Q: The target is a MATH domain-containing protein from Brassicaceae, or possibly one domain of it, and the binder is an 82-residue minibinder. Which surface does the binder cover, and how does it begin?
Target: MKMSRLFKKHPDIAVNFKPKNQLVKTTYMTILLHLIETLKKPPHSISETEVWIAGNELIELTEAGFKLDWLKTKLQKKKTVSDIIELNKKWNSEQV
Starting design: MSRKEELYEVVEEKVGDDEEEVELYLDAVDILSSDKPEKNIRKALKILKKIKEKDGVSPFVVLKALGVNDEKFYKKIMKKLN

Backbone model:
């Protein structure tokens, strides 16, 4: 049910996804569903670890060829602009 | 039939019949299912990097495929890969 509804809303989500074997295909689809489920949570109920994991899931899915701009927007909304700025400041200071 | 041989066949069915590839996944399962997998993070990283070299499959995807659900352990591994 979730998969068919997802493809109805986003018919081109997987057009560039070319998994090398069935294990990879199944695993990426599981990751996609997990990411969507995480981002359905209210913004204040998502933990810092869950946000970090969701960010990595989004990166991996995007690199695998999924078209997920709408999920990137959801992730940014769940994490306030101030939280993103704080993390960017922290990352910038560690690299310098 | 031993447990090792049963696990070999399960892995072979999922990833194909390349013996080197199957052995890499078996090594990863051994470390990740051990009592204290954090003691062997270096070995886990080495194996995950070899799988990426062999298959082009990200360590993140391999961990998910092997059923790693401990968020704290997962976070430790992924931070060391980055």

A: It covers a groove-like patch built mainly from two helical stretches of the target, Q22 to H34 and T49 to E60, plus K20 and N21 in a loop. The patch mixes greasy residues (L23, I31, W52, I53) with acidic ones (E50, E57, E60). On the binder, K14, V15 and Y25 meet the target's L23. Helix 4 places F60, V61, K64 and A65 along the first stretch, with F60 also reaching E57 and E60. Helix 5 places E71, Y74, K75 and M78 near T49, W52 and I53. Both the structures and the verdicts on binding here are computed, not measured.

Q: Start with K64→F. K64 is on helix 4 of the binder, against the target's I31. What does phenylalanine do?

A: The variant scores level with the working design, which keeps K64. F64 still meets I31 and adds contacts with the target's T30 and H34. The broader aromatic contact may simply offset the loss of lysine's charge.

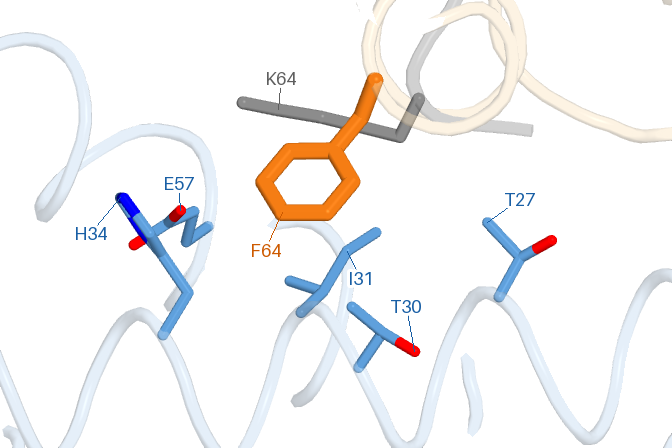
K64→F, with the old side chain in gray, the new one in orange and the target's T27, T30, I31, H34 and E57 in blue. Dashes in these pictures mark polar contacts in a single prediction; a bond that most other predictions lack is treated as absent in the text.

Q: And K75→Y? K75 is on helix 5, where it lies against the target's W52.

A: Predicted binding is weaker, so K75 stays. The model does not settle on a position for Y75. Tyrosine lacks lysine's positive charge, which may matter beside a target surface containing E48 and E50.

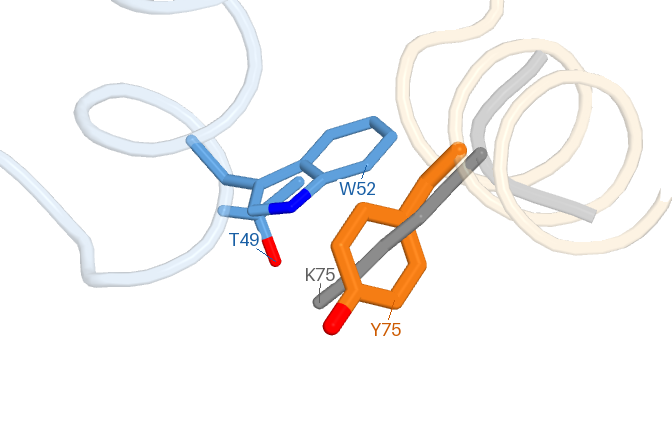
K75→Y beside the target's T49 and W52.

Q: Take V61→F. V61 is on helix 4 and touches the target's T27 and Y28.

A: This variant underperforms the working design in silico, and valine is retained. No reliable placement emerges for F61. A likely reason is size: phenylalanine is much bulkier than valine.

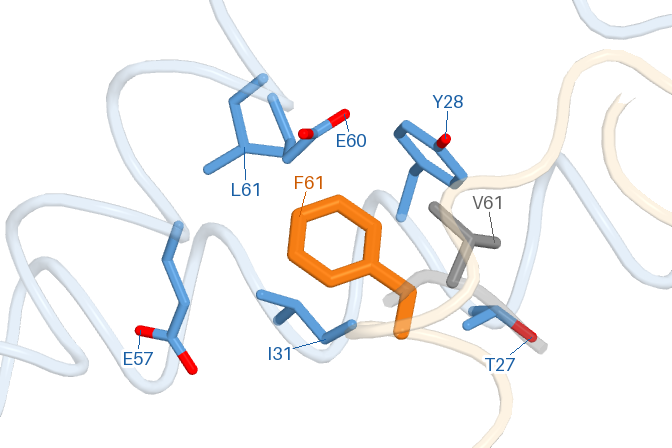
V61→F near the target's T27, Y28, I31, E57, E60 and L61.

Q: What about V61→M, which is also larger than valine but flexible and not aromatic?

A: It is a poorer predicted binder too, and the working design is unchanged. M61 has no well-defined position in the model either. Flexibility does not appear to rescue the extra length.

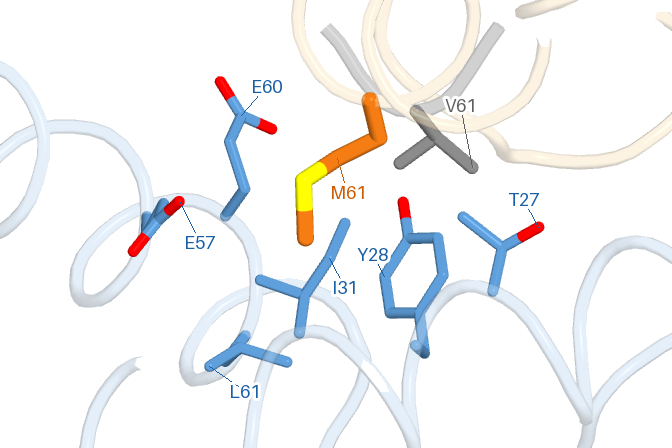
V61→M near the target's T27, Y28, I31, E57, E60 and L61.

Q: Now S34→G, in a loop of the binder. What does S34 touch?

A: Nothing on the target in any steady way. Even so, the variant is predicted to bind better, and G34 enters the working design. G34 makes no steady target contact either, so the contacts don't explain the gain. Glycine gives a loop more freedom, but whether that is the cause remains open.

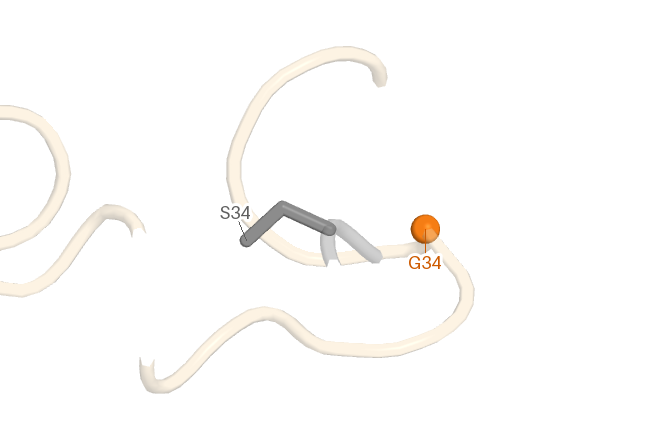
S34→G in the binder's loop, with no target residue close enough to be drawn.

Q: With G34 in place, consider F60→Y. F60 begins helix 4 and rests against the target's I31, E57 and E60.

A: The variant outperforms the working design in silico, and Y60 is carried forward. Y60 keeps I31 and E57 and forms a hydrogen bond to E57, though its packing against E60 is no longer seen. The added polar group may suit this acidic edge, but one substitution cannot settle that.

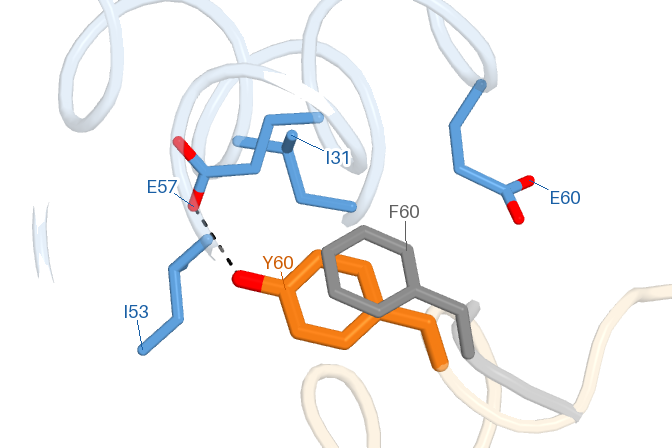
F60→Y near the target's I31, I53, E57 and E60.

Q: Then try Y60→L, which removes both the ring and the hydroxyl.

A: It scores about the same as the working design, which keeps Y60. L60 loses the hydrogen bond but touches I31, E57 and E60 of the target. Elsewhere, the binder's V57 now meets V24 and its K79 meets W52. So the hydrogen bond is not strictly required; greasy bulk may make up for it.

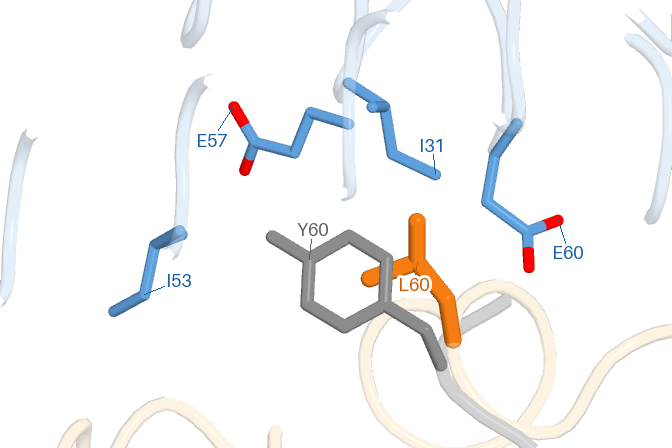
Y60→L near the target's I31, I53, E57 and E60.

Q: Move to helix 5 with Y74→V. Y74 lies against the target's W52 and I53.

A: Predicted binding is stronger, and V74 joins G34 and Y60 in the working design. Yet V74 itself makes only marginal contact with I53. Contacts appear elsewhere: the binder's V57 with V24, Y60 with E60, and K79 with W52. Perhaps the smaller side chain lets its neighbours settle closer, though the contacts alone cannot prove it.

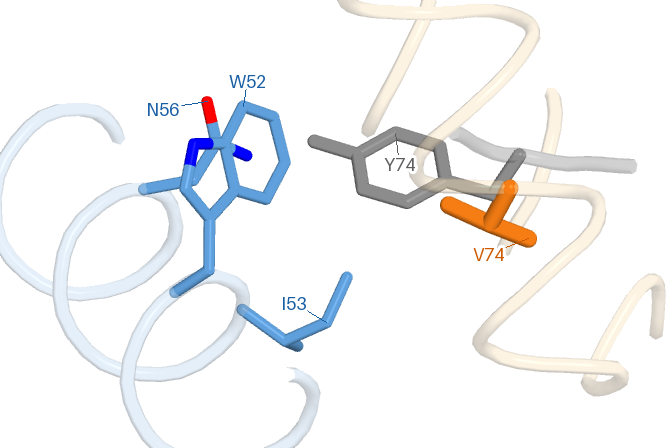
Y74→V near the target's W52, I53 and N56.

Q: How about K14→A? K14, on helix 1, touches the target's L23 and shares backbone-to-backbone hydrogen bonds with Q22 and L23.

A: The two designs are evenly matched in the predictions, and K14 stays. A14 keeps all of those contacts. That makes sense, since backbone bonds do not depend on the side chain, and lysine's charge seems to add little here.

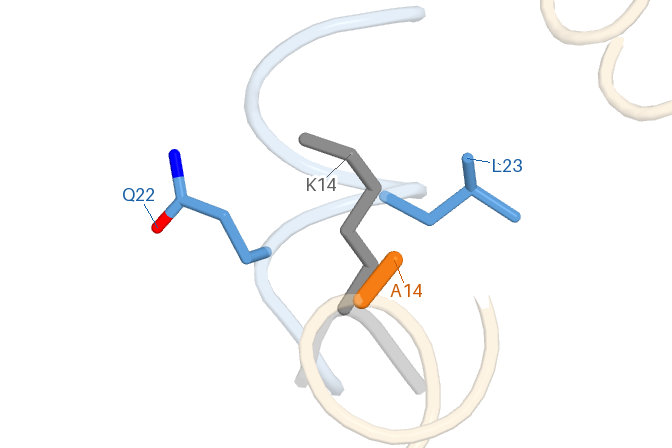
K14→A beside the target's Q22 and L23.

Q: Return to position 60 with Y60→N. In the working design, Y60 packs against I31, E57 and E60 and hydrogen-bonds to E57.

A: This variant scores far below the working design, and Y60 is kept. The model finds no dependable position for N60. Asparagine is polar like tyrosine but small, so it probably cannot replace the greasy bulk that tyrosine and leucine both supply.

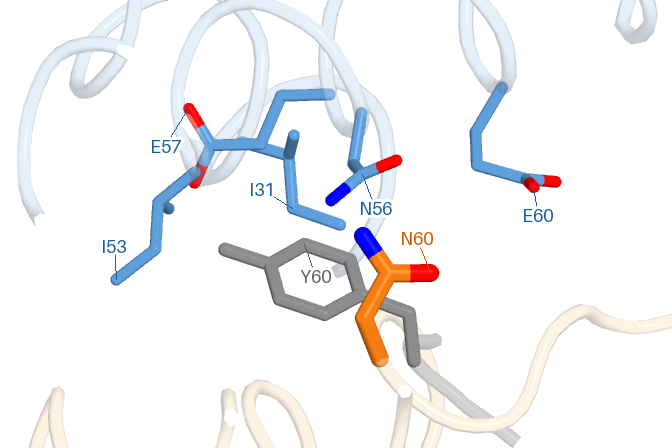
Y60→N near the target's I31, I53, N56, E57 and E60.

Q: What if V61, still against T27 and Y28, is trimmed with V61→A?

A: Predicted binding drops by a large margin, so V61 remains. A61 reaches Y28 but no longer T27. Nearby, the binder's A65 loses L23 and V57 loses V24, while D55 exchanges a backbone hydrogen bond to K20 for a salt bridge with it. Alanine is probably too small to fill the space that valine occupies.

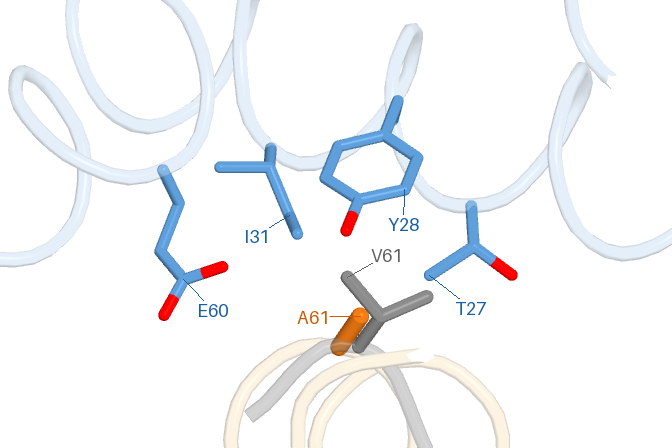
V61→A near the target's T27, Y28, I31 and E60.

Q: Next, E21→K, a charge reversal on helix 2. E21 only grazes the target's N21.

A: The variant ranks level with the working design, and E21 stays. K21 has no steady target contact. Around it, the binder's D55 gains a salt bridge with K20, while K14 loses its backbone bond with Q22 and V57 loses V24. A residue this peripheral probably has little direct influence.

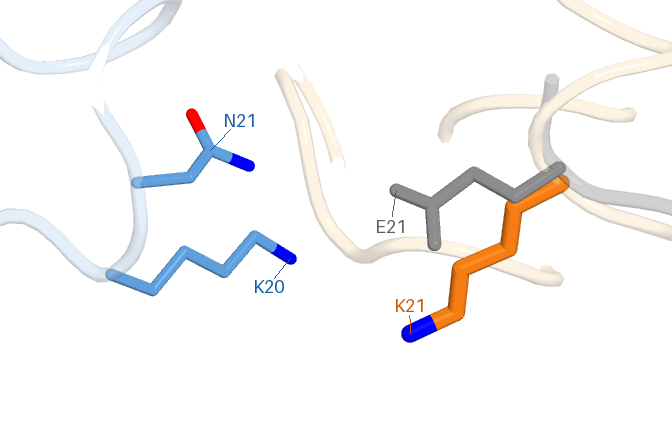
E21→K near the target's K20 and N21.

Q: And V15→I, on helix 1, where V15 touches the target's L23?

A: No real difference is predicted, so V15 remains. I15 keeps L23 and adds N21. The two side chains are both greasy and branched, which probably explains why the swap is tolerated.

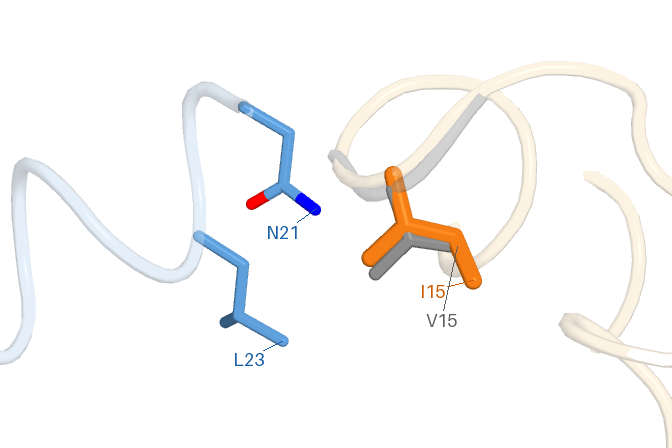
V15→I beside the target's N21 and L23.

Q: Consider A65→T on helix 4. A65 sits against the target's L23 and T27.

A: It is a much poorer predicted binder, and the working design keeps A65. T65 does gain a hydrogen bond to T27 and still meets L23. But K14 loses its backbone bonds with Q22 and L23, and V15 loses L23. The larger, more polar side chain may disturb a close fit, at a cost one new hydrogen bond doesn't repay.

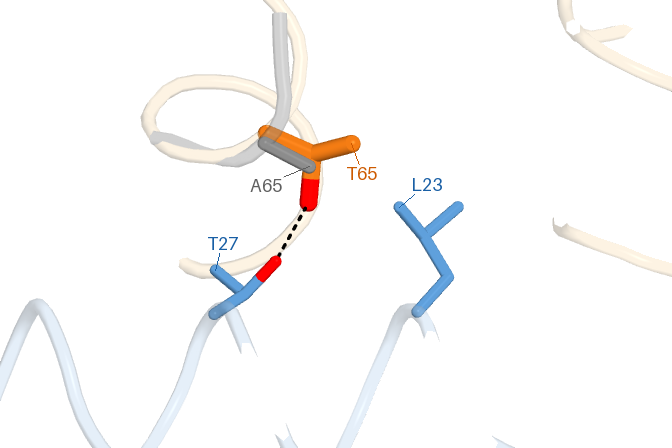
A65→T beside the target's L23 and T27.

Q: Try a polar ring at 61, then: V61→H, again replacing the contacts with T27 and Y28.

A: The variant is predicted to bind far worse, and valine holds its place. H61 has no trustworthy position in the model. Histidine is both bulkier and more polar than valine, and either property could be at fault.

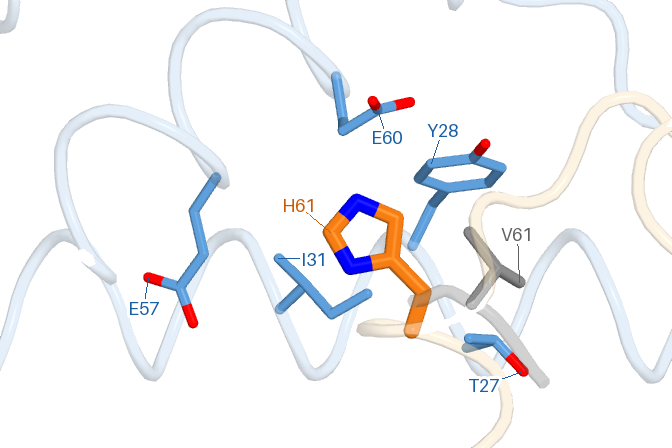
V61→H near the target's T27, Y28, I31, E57 and E60.

Q: What does K75→R do, given that K75 rests against the target's W52?

A: It matches the working design without passing it, so K75 stays. R75 keeps W52 and adds a salt bridge with the target's E48. Both side chains are long and positively charged, which fits their similar standing.

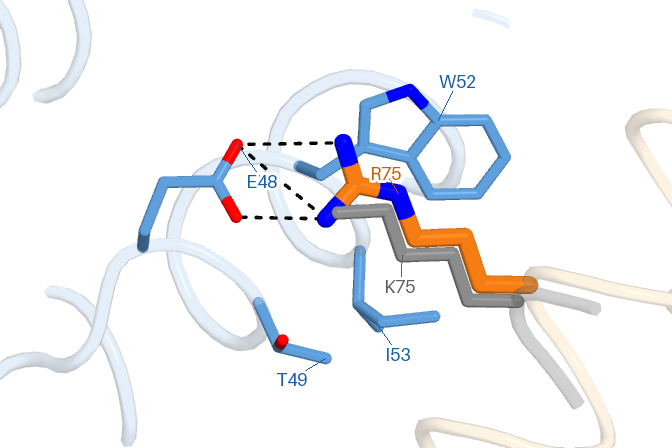
K75→R near the target's E48, T49, W52 and I53.

Q: Which design stands at the end?

A: The best is the starting design with S34→G, F60→Y and Y74→V, and it scores far above the start.
Final design: MSRKEELYEVVEEKVGDDEEEVELYLDAVDILSGDKPEKNIRKALKILKKIKEKDGVSPYVVLKALGVNDEKFVKKIMKKLN

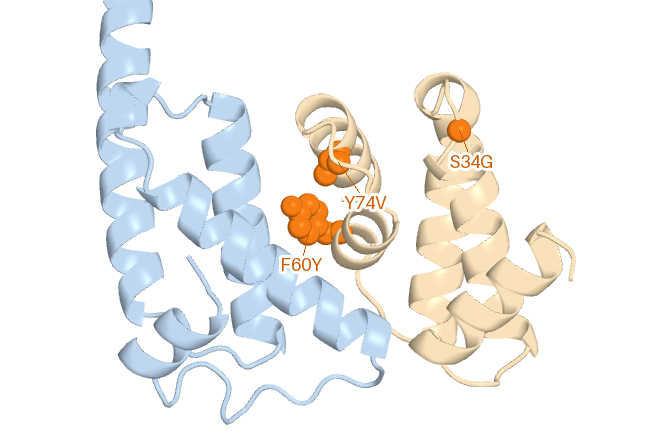
The whole final complex, with the target in pale blue, the binder in pale orange and the side chains that differ from the start as orange spheres.

Q: So what does this target want from a binder?

A: The predictions favor a snug, greasy helix 4. Position 61 wants valine, facing T27 and Y28: smaller, larger and polar replacements all score lower. Position 65, against L23 and T27, favors small alanine over threonine, the only alternative tried. Position 60 wants sizeable, largely greasy bulk against I31, E57 and E60. Tyrosine beats phenylalanine there, leucine equals tyrosine, and asparagine is to be avoided.

On helix 5, position 75 favors a long, positive side chain over W52, lysine or arginine rather than tyrosine. Position 74 does better with valine than tyrosine, and position 34 with glycine than serine, though the contacts explain neither clearly. Positions 14, 15, 21 and 64 tolerate the single changes tried, so they offer room to vary. The broader caution is that a new contact is no guarantee of a better predicted binder: T65 gains a hydrogen bond and still falls far behind.